# Mutating a minibinder against a Ferruginibacter response regulator

The target is a response regulator transcription factor from Ferruginibacter, possibly a single domain of it.

Target sequence: MAKILIVEDTEDILEMLDFIIQRHGHQSSVACCRAELLANLSIITPDLILMDVMLKNEDGRKLCKEVKETNPNIKVILLSASFEKLKTYRENKADDFIEKPFDINTLLAKINKHLS

Starting binder: HLDSFDVTVDGNRFQAYVTDDGEVLAFPAKSSTIRVSEARAIAERALERIAEVLLEEGDRAIDRSVEPSIRVIPFGDDPTEAPAMVYIRAPLR

Backbone model:
């Protein structure tokens, strides 16, 4: 069991991710923007963040760098429909990436890979 | 009690879950194989198969007085070939 923070602004995708993660034995928290991400981090330290690259008013790659600067042990997996934005994920300090649309087993396998 | 199960329609396997809040949620196991042009039709057939399994094996019924939610989330601009994520949500009686 791990604490996973989901940063995603598309409500349907957020609901799906939240359900899948909880159904598979993890605790989840949700954030739709930078302000909510920071609010969550002020209360809890997640083990892993699922971070959408394309947020309404923000770039998840920049947020990943920001999180890692103050919380280097938190794992971050970037999500995007654009492989071009994911191929440089290490430059943004992310630990992994997932291309959207994703398969459930791929999502869970990558989560478990970085928590063990 | 029946709380999770799979259905397959036209070669597309859907994973279905009965929630504590009295709903069924379902989505494809492999979203990358579903195209936006066919997604709603596949989801509608999946919902009907889900309804059959709930009734026959779970002794539960979809609340037909409420419109089910079928969400198709395309990833790309191609109106026919873009891959899509599909999310089915329906309340139970």
């Amino acid at each position: 069991m791990a604490k996973i923070l989901i940063v995603e602004d598309t409500e349907d995708i957020l609901e799906m991710l939240d359900f899948i993660i909880q159904r598979h034995g993890h605790q989840s928290s949700v954030a739709c923007c930078r302000a909510e991400l920071l609010a969550n981090l002020s209360i809890i330290t997640p083990d892993l963040i699922l971070m959408d690259v394309m947020l309404k008013n923000e770039d998840g790659r920049k947020l990943c760098k920001e999180v890692k600067e103050t919380n280097p042990n938190i794992k971050v997996i970037l999500l995007s429909a654009s492989f071009e934005k994911l191929k440089t994920y290490r430059e943004n300090k992310a630990d992994d990436f997932i291309e959207k649309p994703f398969d459930i087993n791929t999502l869970l396998a990558k989560i478990n890979k970085h928590l063990s | 009690h029946l709380d999770s199960f799979d259905v397959t329609v036209d070669g597309n396997r859907f994973q279905a879950y009965v929630t504590d809040d009295g709903e069924v949620l379902a989505f494809p196991a492999k979203s990358s194989t579903i195209r936006v042009s066919e997604a709603r039709a596949i989801a509608e057939r999946a919902l009907e198969r889900i309804a059959e399994v709930l009734l026959e094996e779970g002794d539960r019924a979809i609340d037909r007085s409420v419109e089910p939610s079928i969400r198709v989330i395309p990833f790309g601009d191609d109106p026919t070939e873009a891959p899509a994520m599909v999310y089915i949500r329906a309340p139970l009686r």

All structures and effects on binding described here are computer predictions, not measurements.

## Step 1: S31->P

The binder's loop residue S31 makes a backbone hydrogen bond to the target's D103. Replacing it with proline is expected to leave binding about the same, so the starting binder remains the working design. Proline gives up that bond but rests against the target's P101 and F102, which may compensate.

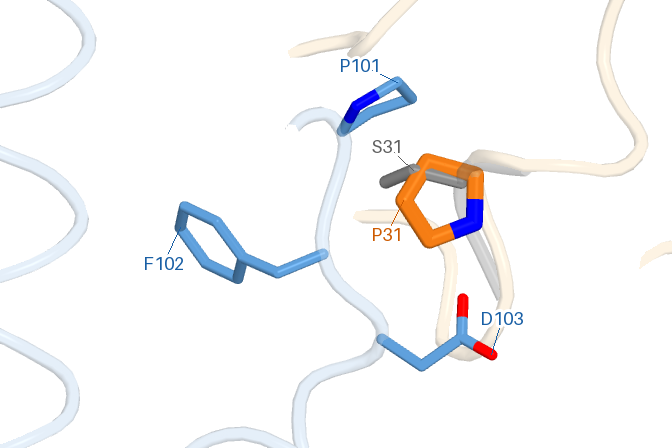
S31->P beside the target's P101, F102 and D103, with the old side chain in gray, the new one in orange and target residues in blue. In every panel, a dashed line is a polar contact in that particular model; only those that persist from model to model count as bonds in the text.

## Step 2: I73->V

On strand 4, the binder's I73 lies against the target's I13. Shortening it to valine is expected to hurt, and the mutation is dropped. The variant cannot be placed reliably on the target; perhaps isoleucine's extra carbon is needed to reach I13.

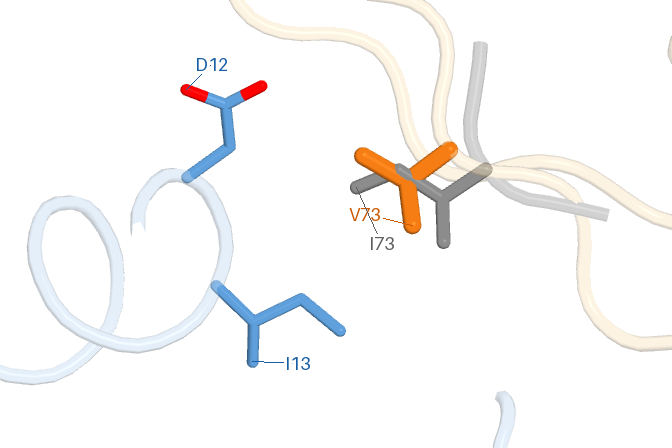
I73->V with the target's D12 and I13.

## Step 3: S31->G

Binder S31, with its backbone bond to target D103, now becomes glycine. This is expected to hurt, so serine stays. No trustworthy binding position emerges. Since rigid proline is tolerated here, glycine may leave the loop too flexible.

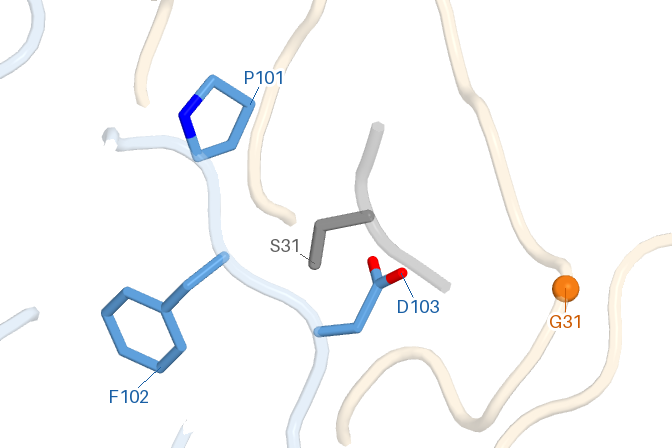
S31->G, overlaid on the earlier design's pose, with the target's P101, F102 and D103.

## Step 4: L25->H

The binder's L25, on strand 3, touches the target's F19. Histidine here is expected to help and enters the working design. It still meets F19, possibly through a favorable ring-to-ring contact. Elsewhere, binder Y17 reaches target H24 and binder V18 makes a backbone hydrogen bond to target R23, while binder K30 loosens from target D103. The gain may partly reflect this resettling.

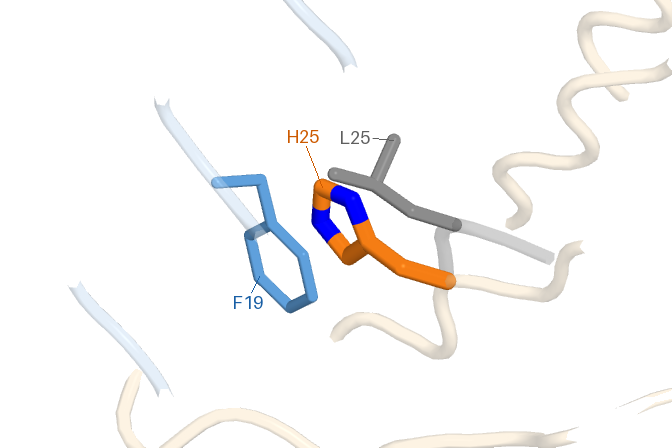
L25->H beside the target's F19.

## Step 5: Q15->L

On strand 2, binder Q15 only grazes the target's I104 and N105. Leucine is expected to hurt and is not kept. It makes little contact with I104, and although binder K30 regains target D103, binder F75 loses target A81 and binder M85 loses target P101 and F102. The added hydrophobicity seems to buy nothing while disturbing packing elsewhere.

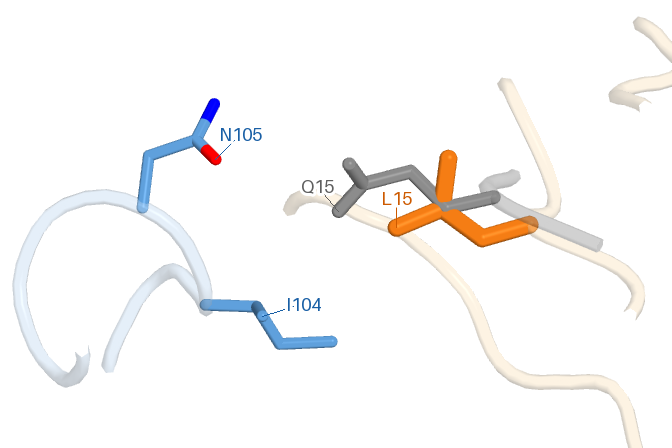
Q15->L with the target's I104 and N105.

## Step 6: S4->Y

The binder's loop residue S4 brushes the target's R23. A tyrosine in its place is expected to hurt greatly, and serine stays. The variant's placement is too uncertain to explain why, though a bulky ring might crowd this edge of the interface.

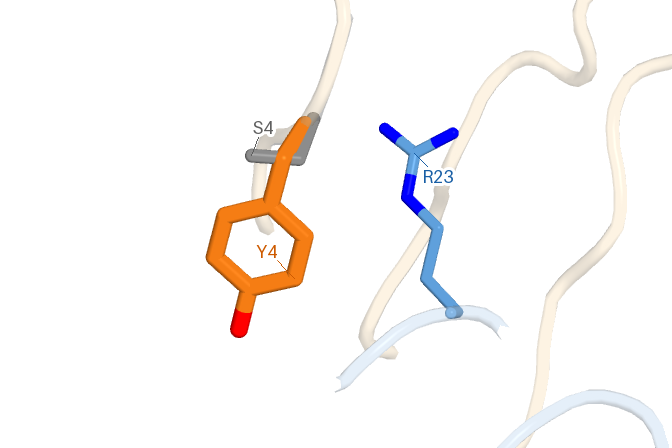
S4->Y, overlaid on the earlier design's pose, with the target's R23.

## Step 7: A29->H and S31->V

In one binder loop, A29 lightly touches the target's D103 and I104, and S31 now sits against the target's P101. Together, histidine and valine are expected to hurt badly, and both are discarded. H29 only skims target D103, I104 and N105, V31 contacts target P101, F102 and D103, and binder F75 loses target A81. These contacts do not explain so large a loss, and neither mutation can be singled out.

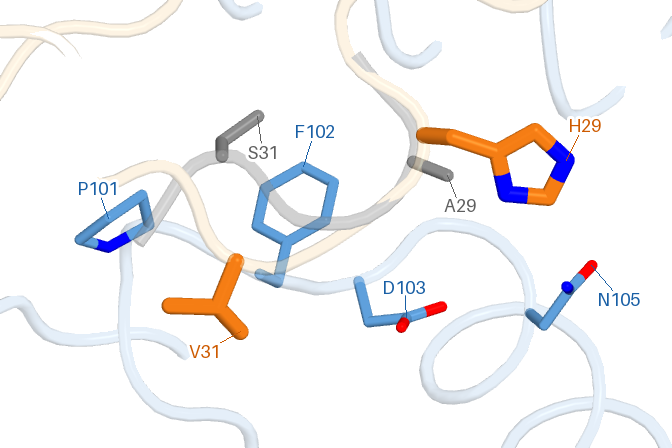
A29->H and S31->V with the target's P101, F102, D103 and N105.

## Step 8: T19->N and F75->L

Binder T19, on strand 2, touches the target's F19, while the binder's loop residue F75 nestles among the target's I13, A81, K100 and P101. The paired change is expected to hurt severely and is dropped. With no dependable model of the complex, the cause stays open: it could be the more polar asparagine beside F19, a poor fit of leucine, or both.

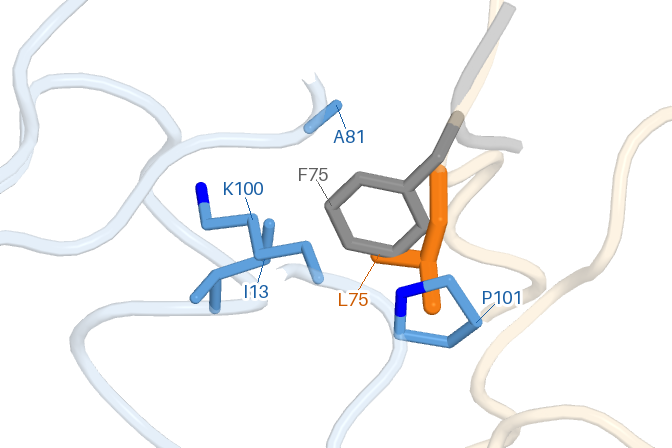
F75->L with the target's I13, A81, K100 and P101.

## Step 9: F75->W

Binder F75 alone now changes, in its site between target I13, A81, K100 and P101. Tryptophan is expected to hurt, so the working design stands. The larger ring leaves I13 and A81 and lies on target K100, P101 and F102, while binder M85 loses P101 and F102. Tryptophan seems to compete with its neighbor for the same surface.

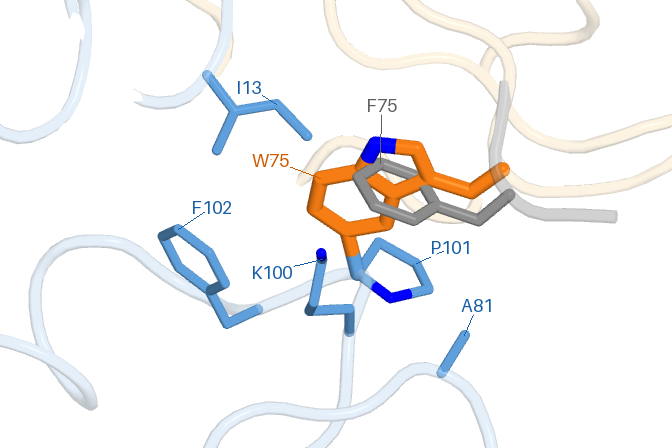
F75->W with the target's I13, A81, K100, P101 and F102.

## Step 10: V18->P

On strand 2, binder V18 hydrogen-bonds through its backbone to the target's R23. Proline is expected to help and is carried forward. It keeps this bond, while binder D3 loses its own backbone bond to R23. The contacts do not account for the gain, but proline may hold the backbone in a shape suited to binding.

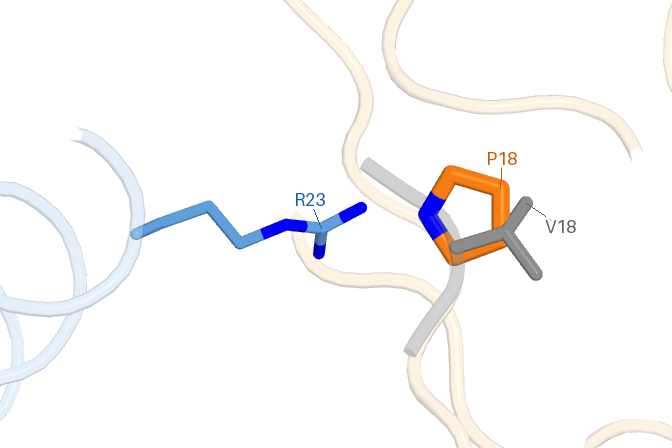
V18->P beside the target's R23.

## Step 11: A84->V

The binder's A84, on strand 5, has only glancing contact with the target's P101. Valine is expected to make no real difference and is not adopted. It touches P101 just as faintly, so its extra bulk probably goes unused.

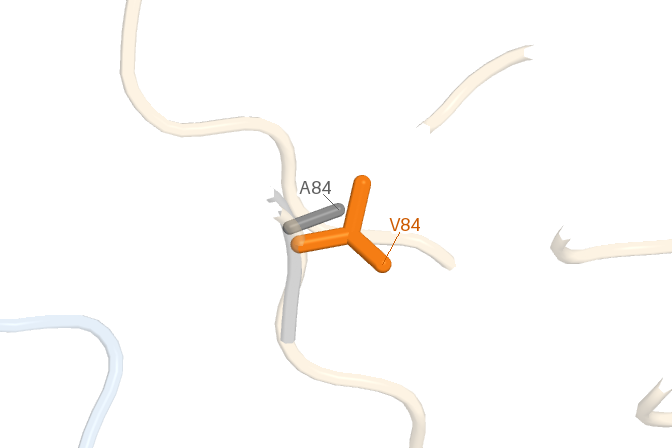
A84->V, with no target residue close enough to be drawn.

## Step 12: Q15->E

Binder Q15, now grazing only the target's I104, becomes glutamate. The expected effect is neutral, and glutamine stays. E15 remains marginal to the interface, though binder A29 gains a backbone-to-backbone hydrogen bond with I104. Together with the leucine result, this suggests that a polar side chain suits the position, charged or not.

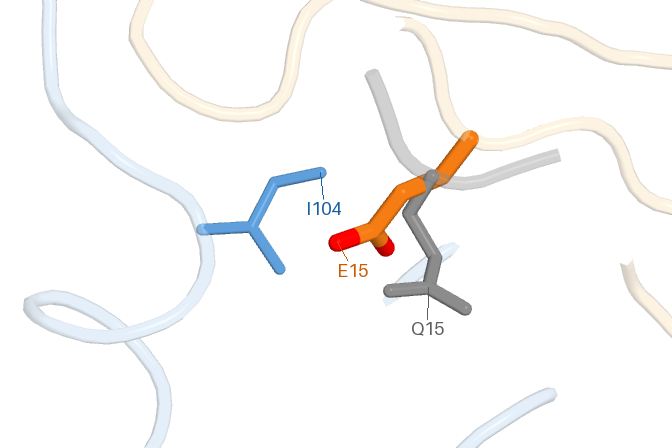
Q15->E beside the target's I104.

## Step 13: A29->L

In the working design, the backbone of binder A29 hydrogen-bonds to the target's N105. With leucine, binding is expected to be about unchanged, so alanine remains. L29 instead bonds to the backbone of target I104 and packs against that residue, apparently an even trade.

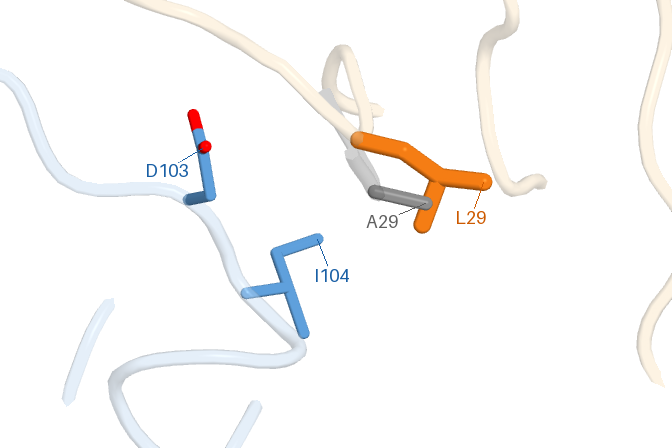
A29->L with the target's D103 and I104.

## Step 14: F27->Y and A29->M

On strand 3, binder F27 fills a hydrophobic patch formed by the target's M16, F19, I20 and I104, while binder A29 bonds to target N105. The double mutation is expected to hurt greatly, and neither change is kept.

Y27 loses M16, and M29 engages I104 much as leucine does. Binder S31 gains a hydrogen bond to the backbone of target F102, but binder Y17, P18 and F75 lose their links to target H24, R23 and A81, respectively. Burying tyrosine's hydroxyl in a nonpolar patch is a plausible cause, although methionine's part cannot be separated out.

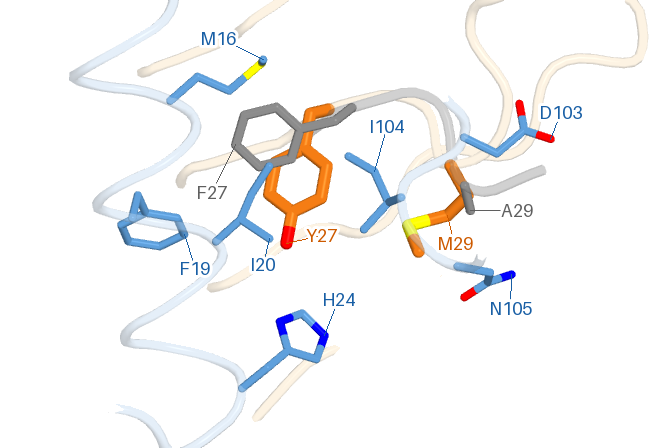
F27->Y and A29->M with the target's M16, F19, I20, H24, D103, I104 and N105.

## Step 15: K30->G and F75->E

The binder's loop residue K30 barely reaches the target's D103 and N105, and binder F75 contacts target I13, A81, K100 and P101. This pair is expected to help, and both mutations join the working design.

G30 just brushes D103, while E75 gives up I13 and A81 but stays against K100 and P101. Binder D3 gains a salt bridge and a backbone hydrogen bond to target R23, and binder S31 loses its bond to D103. Glutamate's negative charge may suit the positive K100, but glycine could also matter by changing how its loop sits.

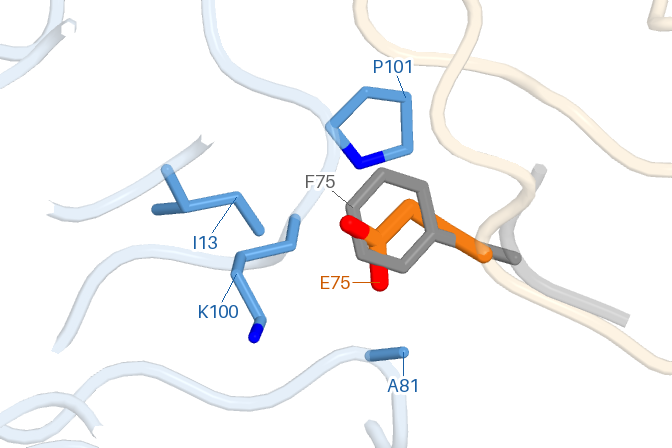
F75->E with the target's I13, A81, K100 and P101.

## Step 16: Y17->E

On strand 2, binder Y17 touches the target's F19, R23, H24 and I104 and hydrogen-bonds to H24. Glutamate is expected to help and is kept. E17 still contacts F19 and R23 and bonds to H24, and it adds a salt bridge with R23, while binder D3 loses its bonds to that arginine. Pairing the charges here seems to outweigh the lost aromatic packing.

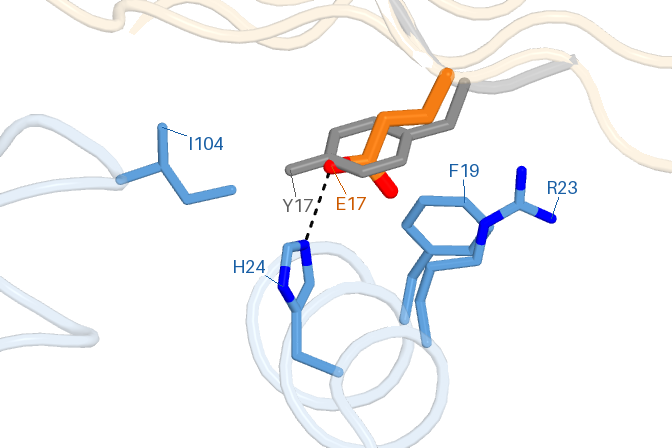
Y17->E with the target's F19, R23, H24 and I104.

## The final design

The best design carries Y17->E, V18->P, L25->H, K30->G and F75->E. Its interface is modelled with confidence, and it is expected to bind far better than the starting binder.

Final binder: HLDSFDVTVDGNRFQAEPTDDGEVHAFPAGSSTIRVSEARAIAERALERIAEVLLEEGDRAIDRSVEPSIRVIPEGDDPTEAPAMVYIRAPLR

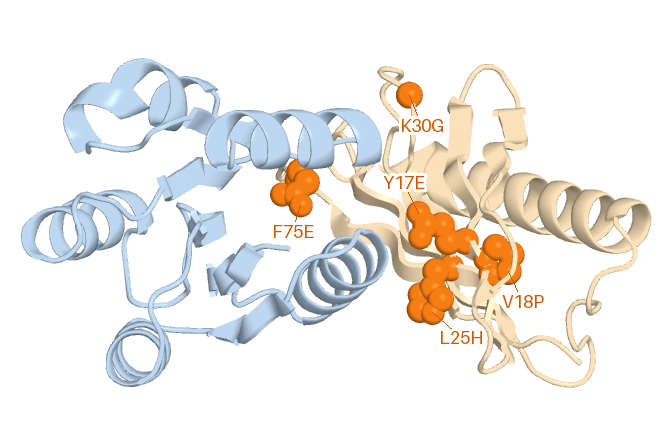
The final complex, with the target in pale blue, the binder in pale orange and the side chains that differ from the start as orange spheres.

## What this target wants from a binder

The predictions favor a hydrophobic center. Binder F27 covers the target's M16, F19, I20 and I104, binder M85 meets target M16, P101 and F102, and binder I73 reaches target I13. Histidine is preferred to leucine at binder position 25, against target F19.

Around this center, the models favor complementary charges. Binder E17 pairs with target R23. In the final model, binder E75 also forms a salt bridge with target K100, though its benefit is seen only together with G30. Binder R71 and R89, never varied, pair with target D12 and E15. Backbone hydrogen bonds from binder P18 to target R23, and from binder P28 and A29 to target I104 and N105, help secure the modelled interface, with proline preferred to valine at 18.

On the binder, the predictions argue against shortening I73, and against tyrosine at 4, leucine at 15, glycine at 31 and tryptophan at 75. Tyrosine at 27 is suspect, though tested only in a pair. Added bulk at a marginal contact brings no expected gain here, so these models favor preserving the central packing and matching the charges at its rim.